# Reading a nanobody interface, substitution by substitution

The target was a bacterial protein annotated as a large polyvalent protein associated domain-containing protein, and the sequence used may cover just one domain of it. The binder was a nanobody (VHH).

Target sequence: MKYTLKVIEPTPWSFTIEFDEDKAKHNGYDIQTLYDYTDRNVSRYGCVRIAQGTWKAADGKEVESQCLALSLLSRAGWVMRNIKSMTAFEDDCDEQVDYLDVLRRNNPERLYA

Starting nanobody: EVQLVESGGGLVQPGGSLRLSCAASGFPIRLLIMSWVRQAPGKGLEWIGRITSLGTTKYNPSLQSLVTISRDNSKNTLYLQMNSLRAEDTATYYCARQKLSKSPFDYWGQGTTVTVSS

Co-folded model of the target and the binder:
């Protein structure tokens, strides 16, 4: 199945994962499977996919839902080996969070070369 | 029973450095926006900066070269590193929390006092 990239408006309490196609191929991963596994994993925290690579946190539990989802994904080797970018919006859509930059400062052990 | 307790204040010489701590209990700091605020004697409150639930920091532009906010989520503790301290940095330093970027602070600590003097 083929997903078409969509430009999506900044959405409060959303996060976007972009996998690197070259890294995924090198590491033996199907990129569509990576997106579908991500969806399966974050859905346990109430996150809902609103576009390819983009999820919205659970209504009424936005902070906890988003925080747990990104914590889970950033600890998963199958995510982090293949990651190109990991971004989020909190309550203020004027500031986009670069979550890989947050990890570089606070948890560099989760990053791969 | 939310509680915030600042520590690490004291007397320091100009040009010195100091790290303040804020021990939180009753909630996990990783789920809130945590701020440092200070009040010099006879002055109003001055916002220093904050760290969000995802770990992004923002600082008062007048202080950003002198301060760093960090946290240790496993110890439920917020930190303020201050460098190149000056006499005007003499103040009581408070940590505070808020749920959203535009919400008021809902809990404050009692403060820790920093005195910068030769």
């Amino acid at each position: 199945m083929k997903y078409t990239l969509k430009v999506i408006e900044p959405t409060p309490w959303s996060f976007t994962i972009e996998f690197d196609e070259d890294k995924a191929k090198h590491n033996g991963y199907d990129i569509q499977t990576l997106y579908d596994y991500t969806d399966r994993n974050v859905s346990r925290y109430g996150c809902v996919r609103i576009a390819q690579g983009t999820w919205k946190a659970a209504d009424g539990k936005e902070v906890e839902s988003q925080c747990l989802a990104l914590s889970l994904l950033s600890r998963a080797g199958w995510v982090m080996r293949n990651i190109k970018s990991m971004t989020a919006f909190e309550d203020d859509c004027d500031e986009q969070v670069d979550y890989l930059d947050v990890l570089r400062r606070n948890n560099p052990e989760r990053l791969y070369a | 029973e939310v509680q915030l307790v600042e520590s690490g204040g004291g007397l320091v010489q100009p040009g010195g450095s100091l790290r303040l701590s804020c021990a939180a209990s009753g909630f996990p700091i990783r789920l809130l926006i945590m701020s440092w605020v200070r009040q010099a004697p006879g002055k109003g409150l001055e916002w220093i900066g904050r760290i969000t639930s995802l770990g992004t920091t923002k600082y008062n532009p007048s202080l950003q070269s002198l301060v760093t906010i960090s946290r240790d989520n496993s110890k439920n503790t917020l930190y303020l590193q201050m460098n190149s301290l000056r006499a005007e940095d003499t103040a009581t330093y408070y940590c505070a929390r808020q749920k959203l970027s535009k919400s008021p602070f809902d809990y404050w600590g009692q403060g820790t006092t920093v005195t910068v003097s030769s």

Nothing here was measured at the bench: every structure and every outcome was a computational prediction. Residues are numbered sequentially along each chain, not by an antibody scheme.

The starting nanobody used all three binding loops. In CDR1, Leu31 touched the target's helical Val63. In CDR2, Leu54 nestled among the target's Cys67, Leu70, Glu90, Val97 and Tyr99, while Thr56 rested against Val97. The binder's Thr52 and Ser53 hydrogen-bonded to Glu90, part of an acidic target loop, and its Arg50 and Lys58 formed salt bridges with that loop's Glu95. In CDR3, Leu100 leaned on the target's Asp91, and Ser101 made hydrogen bonds to the same residue, including one involving the backbone.

Each mutant was built from, and compared with, the best design so far: the incumbent.

## 1. T52D

The T52D variant looked like a far worse binder than the incumbent in the prediction. The binder's Thr52 had offered a hydroxyl to the target's Glu90. Aspartate would replace that hydrogen-bond donor with a negative charge facing another, so repulsion was a likely cause, although the mutant could not be placed reliably on the target. Thr52 stayed.

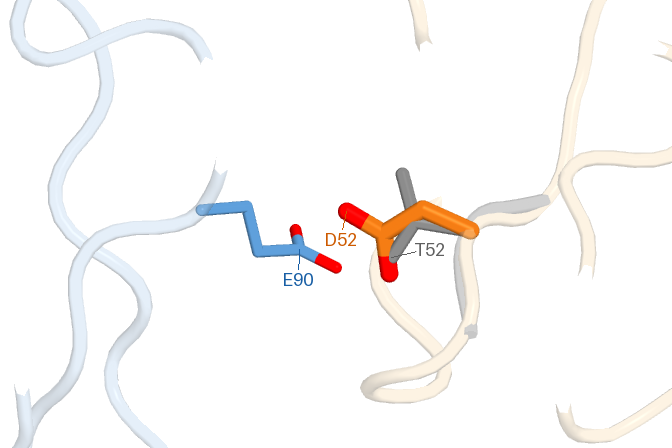
T52D laid onto the earlier design's pose, with the old side chain in gray, the new one in orange and the target's Glu90 in blue. Only one of the repeated predictions is pictured each time, with dashes for its possible hydrogen bonds; the text goes by what most predictions agree on, which may be fewer bonds.

## 2. L54E and S101M

With L54E and S101M on the binder, predicted binding went sharply down, and no trustworthy arrangement of the complex emerged. Glutamate at 54 would bring a charge into a largely hydrophobic pocket bordered by the target's Glu90. Methionine at 101 would remove a hydroxyl suited to the target's Asp91. Either could have done the damage, and both were discarded.

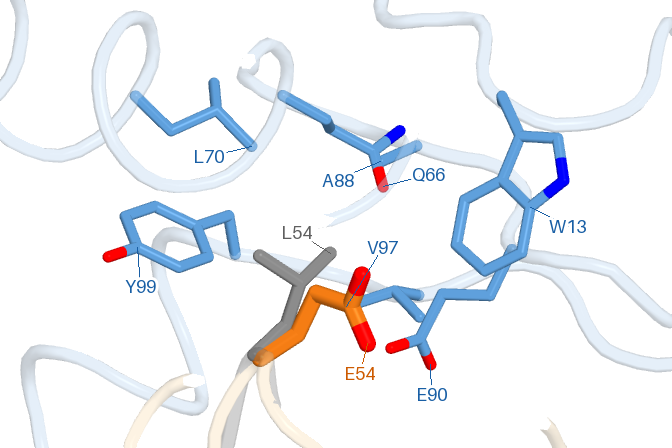
L54E laid onto the earlier pose, among target residues including Leu70, Glu90, Val97 and Tyr99.

## 3. L54W

Owing to L54W, the complex was predicted to weaken greatly. Tryptophan is hydrophobic like leucine, but its rigid double ring is much larger. There was no dependable pose to inspect; a reasonable inference was that the pocket around the target's Leu70 and Tyr99 had too little room. Leu54 was retained.

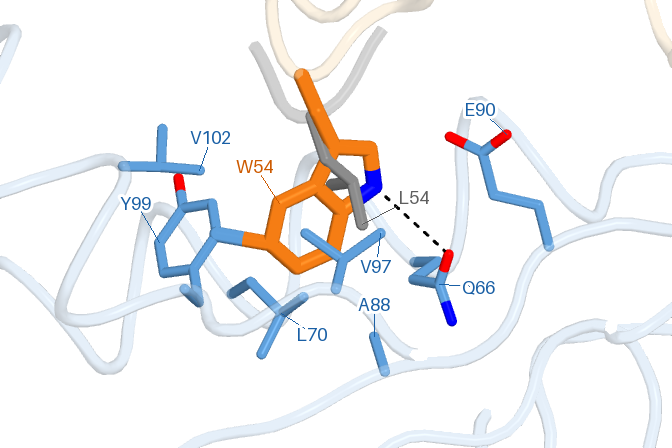
L54W with nearby target residues, including Gln66, Leu70, Val97 and Tyr99.

## 4. S53G

If tested, S53G would be expected to come out behind the incumbent. The binder's Ser53 had hydrogen-bonded to Glu90, whereas glycine only grazed the target's Val63 and Cys67.

The wider interface shifted too. The binder's Leu31, Ile33 and Thr56 gained contacts, but its Arg50 lost the salt bridge to Glu95, Leu54 left Val97 and Leu100 left Asp91. Glycine's flexibility may have let CDR2 settle less favorably. Serine was kept.

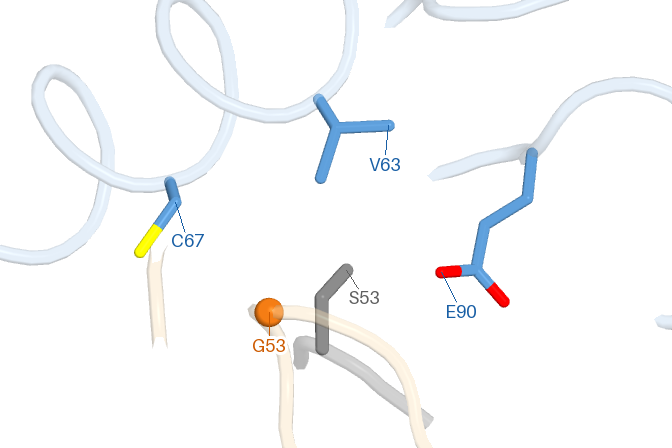
S53G beside the target's Val63, Cys67 and Glu90.

## 5. L31F and S101K

The variant carrying L31F and S101K looked like a better binder than the incumbent in the model. Where Leu31 had reached only Val63, phenylalanine spread across the target's helical Val63, Glu64, Cys67 and Leu68. The binder's Lys101 preserved the backbone hydrogen bond to Asp91, lay against that residue and added salt bridges to Glu90 and Asp92. Its Ser53, meanwhile, lost the hydrogen bond to Glu90.

A broad ring on a helix and a positive charge by an acidic loop both made chemical sense, but their contributions could not be separated. The double mutant became the incumbent.

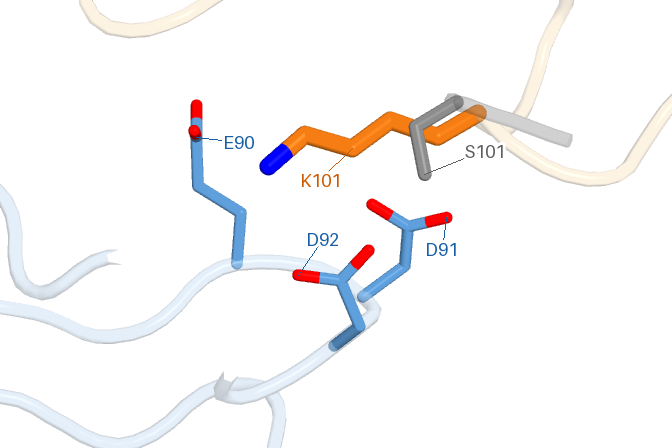
S101K with the target's Glu90, Asp91 and Asp92.

## 6. T52I

Putting T52I on the binder sent predicted binding down. Isoleucine is branched like threonine but has no hydroxyl, so it lost the hydrogen bond and merely brushed the target's Glu90 and Val97. The binder's Thr56 also slipped off Val97. Renewed contacts from its Ser53 to Glu90 and Leu54 to Cys67 apparently did not compensate, and the substitution was dropped.

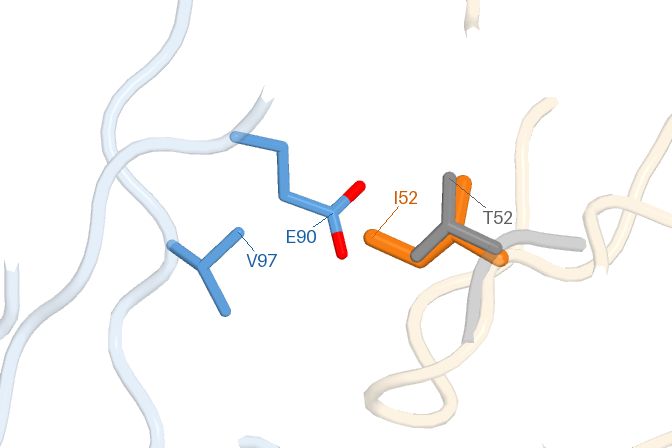
T52I near the target's Glu90 and Val97.

## 7. T52S

With T52S, the modelled complex held together about as well as before. Serine gave up threonine's close packing against the target's Glu90 but kept the hydrogen bond. Set beside the isoleucine result, this suggested that the hydroxyl mattered more than the methyl group. The incumbent kept Thr52.

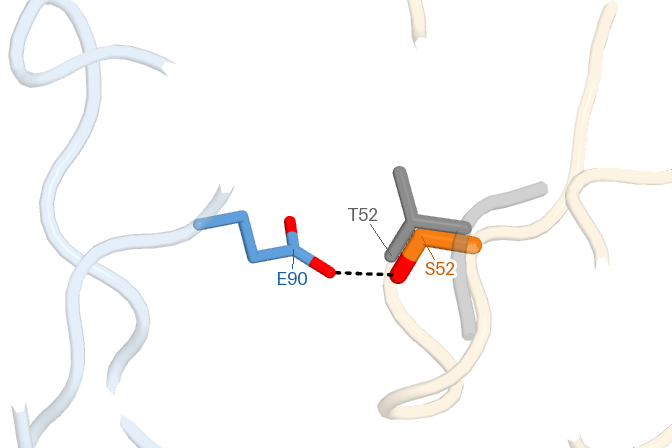
T52S next to the target's Glu90.

## 8. T52Y and K101S

In a test, T52Y with K101S would be expected to trail the incumbent. Tyrosine lay against the target's Glu90 without hydrogen-bonding to it, presumably because its hydroxyl sat too far out. Serine at 101 still bonded to the target's Asp91 but forfeited the salt bridges to Glu90 and Asp92. Both losses were plausible causes, despite contacts regained by the binder's Ser53 and Leu54. Neither substitution was carried forward.

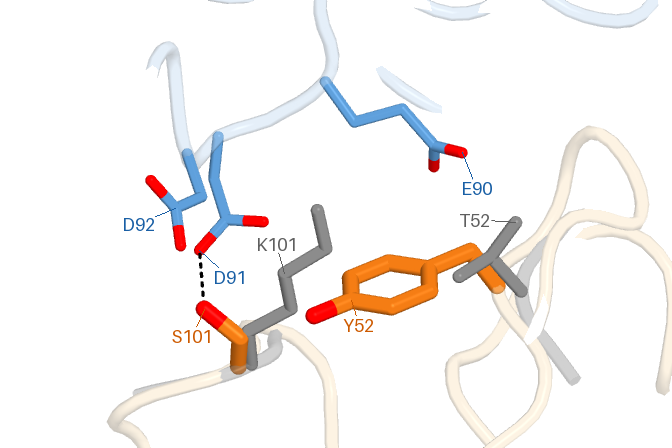
K101S and T52Y with the target's Glu90, Asp91 and Asp92.

## 9. L54H

The L54H variant was predicted to be a far worse binder than the incumbent. Histidine kept most of leucine's target neighbors, hydrogen-bonded to Gln66 and touched Cys67, but lost Leu70. The binder's Lys102 also gained contact with Asp92.

Those contacts hardly explained so large a drop. Perhaps burying a polar ring cost more than the hydrogen bond repaid. Leucine remained.

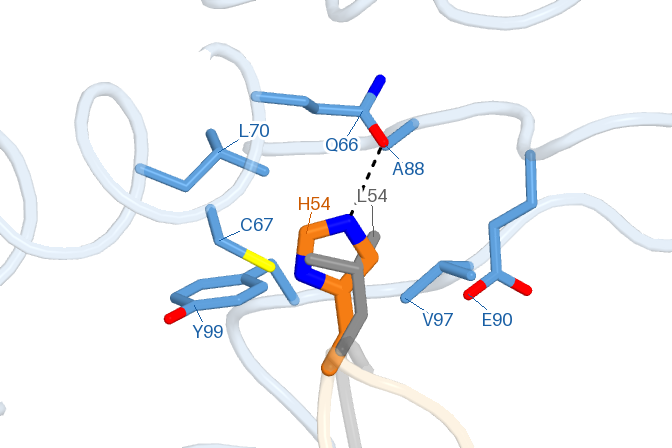
L54H among target residues including Gln66, Cys67, Leu70 and Tyr99.

## 10. R30L and K101S

With R30L and K101S on the binder, computed binding fell steeply, and the nanobody found no convincing position. Its Arg30 had only skimmed the target's Cys67, Leu68 and Ser71, while its Lys101 had formed salt bridges to Glu90 and Asp92. Losing those bridges was the more obvious suspect, but this mutant removed two positive charges at once and could not apportion blame. It was set aside.

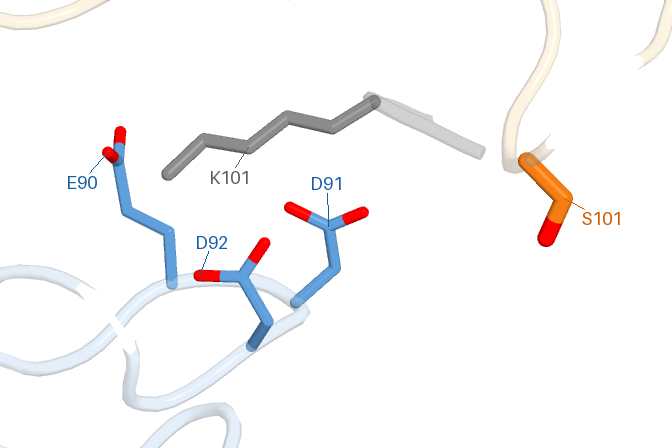
K101S laid onto the earlier pose, beside the target's Glu90, Asp91 and Asp92.

## 11. T56R

After T56R, the complex was predicted to stay about as strong as before. Arginine exchanged threonine's contact with the target's Val97 for a salt bridge to Glu95. Elsewhere, the binder's Phe31 lost touch with Val63, and its Leu54 with Val97. The new charge pair and the lost packing may have cancelled out, and the incumbent stood.

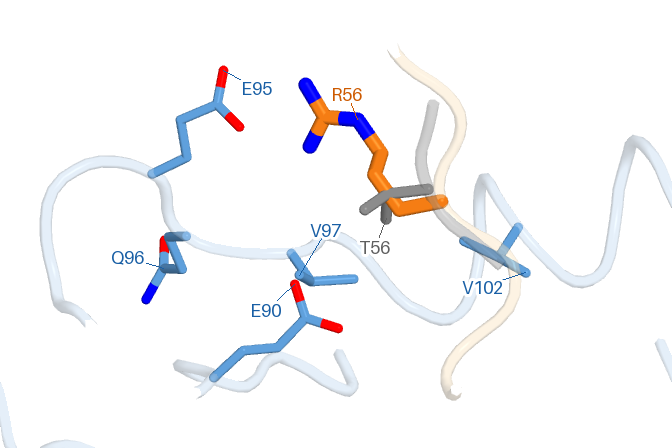
T56R with target residues including Glu90, Glu95 and Val97.

## 12. F31R and K101N

If tested, F31R with K101N would be expected to finish far behind the incumbent. Arginine would replace the ring covering the target's Val63, Glu64, Cys67 and Leu68 with a flexible, charged chain. Asparagine would lack lysine's reach and charge at the acidic loop. With no reliable pose and two simultaneous changes, both explanations remained conjecture. Phe31 and Lys101 stayed in the binder.

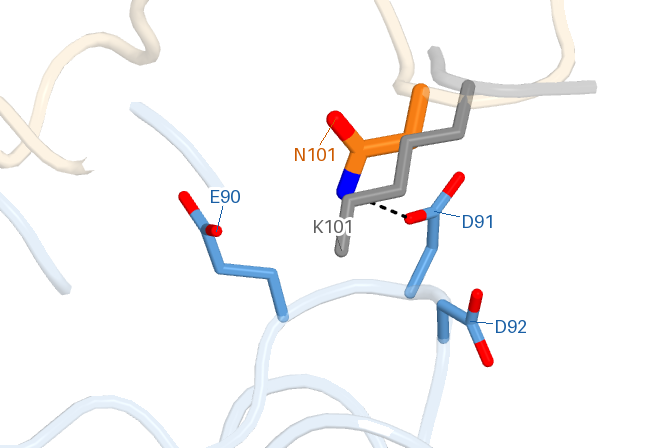
K101N near the target's Glu90, Asp91 and Asp92.

## 13. T56S

The T56S variant looked like a better binder than the incumbent in the prediction. Serine touched the target's Val97, as threonine had, so the local contact did not explain the gain. Elsewhere, the binder's Leu54 traded Val97 for Cys67, and its Lys101 added a salt bridge to Glu95. Removing a methyl group may have allowed the loops to seat differently. This mutant became the incumbent.

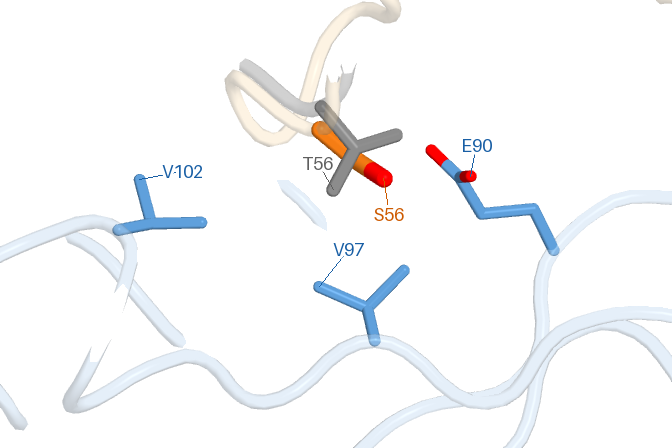
T56S with the target's Glu90, Val97 and Val102.

## 14. T52K

T52K on the binder took predicted binding far below the incumbent's. Lysine replaced threonine's hydrogen bond with salt bridges to the target's Glu90 and Asp91. However, the binder's Lys101 lost its bridges to Glu90 and Glu95 and its packing against Asp91, picking up the target's Asp94 instead. The two lysines seemed to compete for one acidic patch, a reminder that a new salt bridge can displace an existing one. Thr52 was kept.

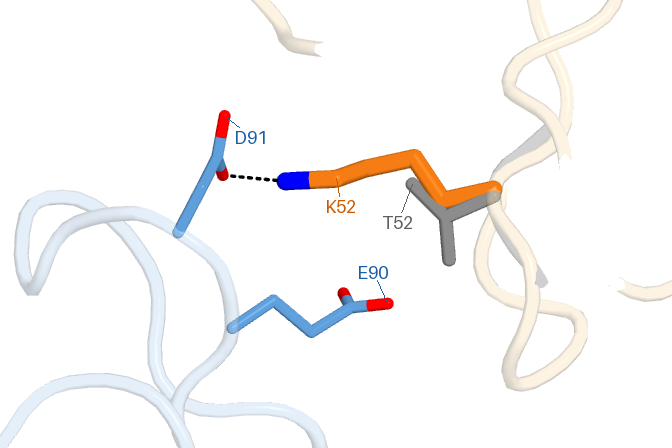
T52K beside the target's Glu90 and Asp91.

## 15. F31L and K101S

Owing to F31L and K101S together, the modelled complex weakened. Leucine reached the target's Val63 and Glu64 but not Cys67 or Leu68. Serine held on to Asp91 but could not replace lysine's salt bridges. The binder's Leu100 also lost the target's Trp13, while its Ser53 regained Glu90. This reversal supported the value of the Phe31 and Lys101 pair without separating them, and both were retained.

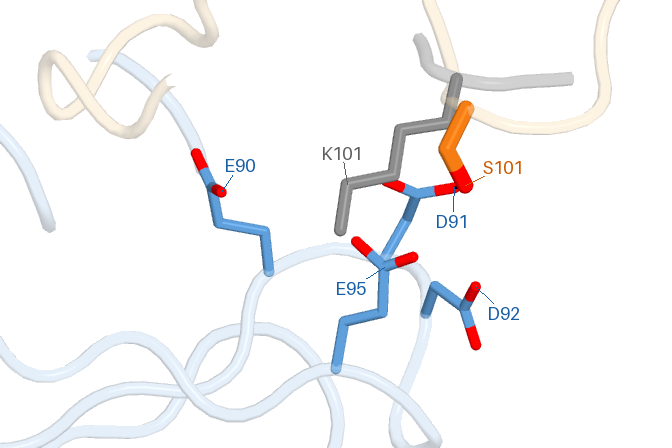
K101S with the target's Glu90, Asp91, Asp92 and Glu95.

## 16. R30L

Tested alone, R30L would be expected to come out level with the incumbent. The binder's Arg30, which by now hydrogen-bonded to the target's Ser71, gave way to a leucine resting against Cys67, apparently an even trade. That pointed toward K101S, or the combination, as the problem in mutant 10, though the incumbent had changed since then. Arg30 stayed.

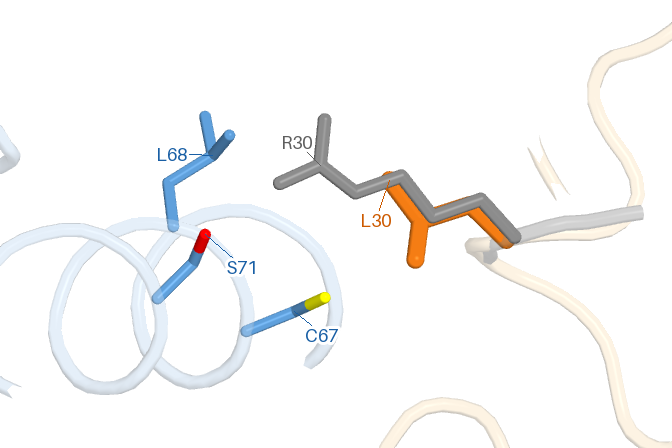
R30L near the target's Cys67, Leu68 and Ser71.

## 17. Q98R

The Q98R variant was predicted to bind better than the incumbent. Neither glutamine nor arginine at this CDR3 position made lasting contact with the target, but the binder's Lys102 gained a backbone hydrogen bond to Asp91. The benefit was probably indirect, through the shape of CDR3 or longer-range attraction to the acidic loop. The substitution was adopted.

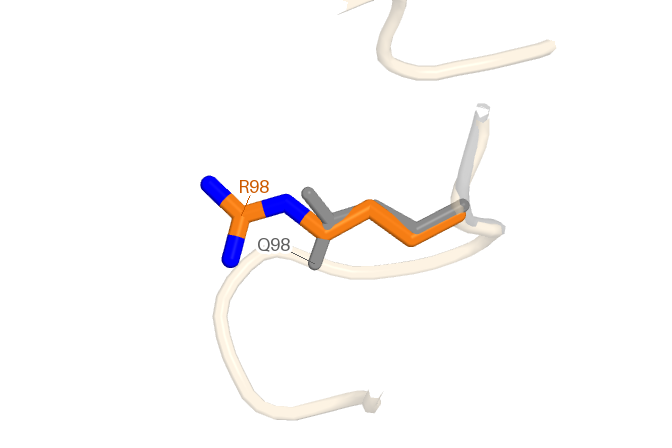
Q98R, with no target residue close enough to be drawn.

## What this target wants from a binder

The best design combined L31F, T56S, Q98R and S101K. It was predicted to bind far better than the starting nanobody, with a confidently modelled interface.

Final nanobody: EVQLVESGGGLVQPGGSLRLSCAASGFPIRFLIMSWVRQAPGKGLEWIGRITSLGSTKYNPSLQSLVTISRDNSKNTLYLQMNSLRAEDTATYYCARRKLKKSPFDYWGQGTTVTVSS

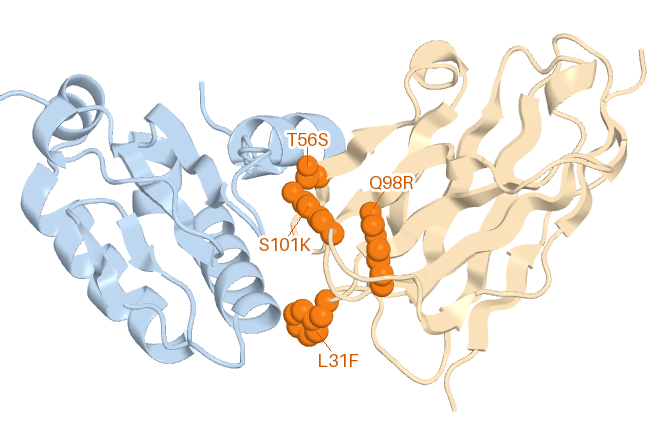
The final complex, with the target in pale blue, the binder in pale orange and the side chains that differ from the start as orange spheres.

The predictions favored well-fitted hydrophobic side chains against the target's helices. The binder's Phe31 covered Val63, Glu64, Cys67 and Leu68, and its Leu54 sat among Gln66, Cys67, Leu70, Glu90 and Tyr99. At the acidic loop, they favored a lysine at binder position 101 reaching Glu90, Asp92 and Glu95, though its benefit was seen only together with Phe31. The binder's Arg50 paired with Glu95, its Leu100 and Lys102 helped hold Asp91, and Arg98 seemed to assist from a distance.

In CDR2, the predictions favored small hydroxyl-bearing residues: threonine or serine at 52 to hydrogen-bond with the target's Glu90, serine over glycine at 53, and serine at 56 beside Val97. They disfavored charge of either sign or loss of the small hydroxyl at 52, bulky or polar replacements at 54, and every double substitution that removed Lys101. Even on this acidic surface, the predicted value of a positive charge depended on where it sat: helpful at 98, neutral at 56 and very costly at 52.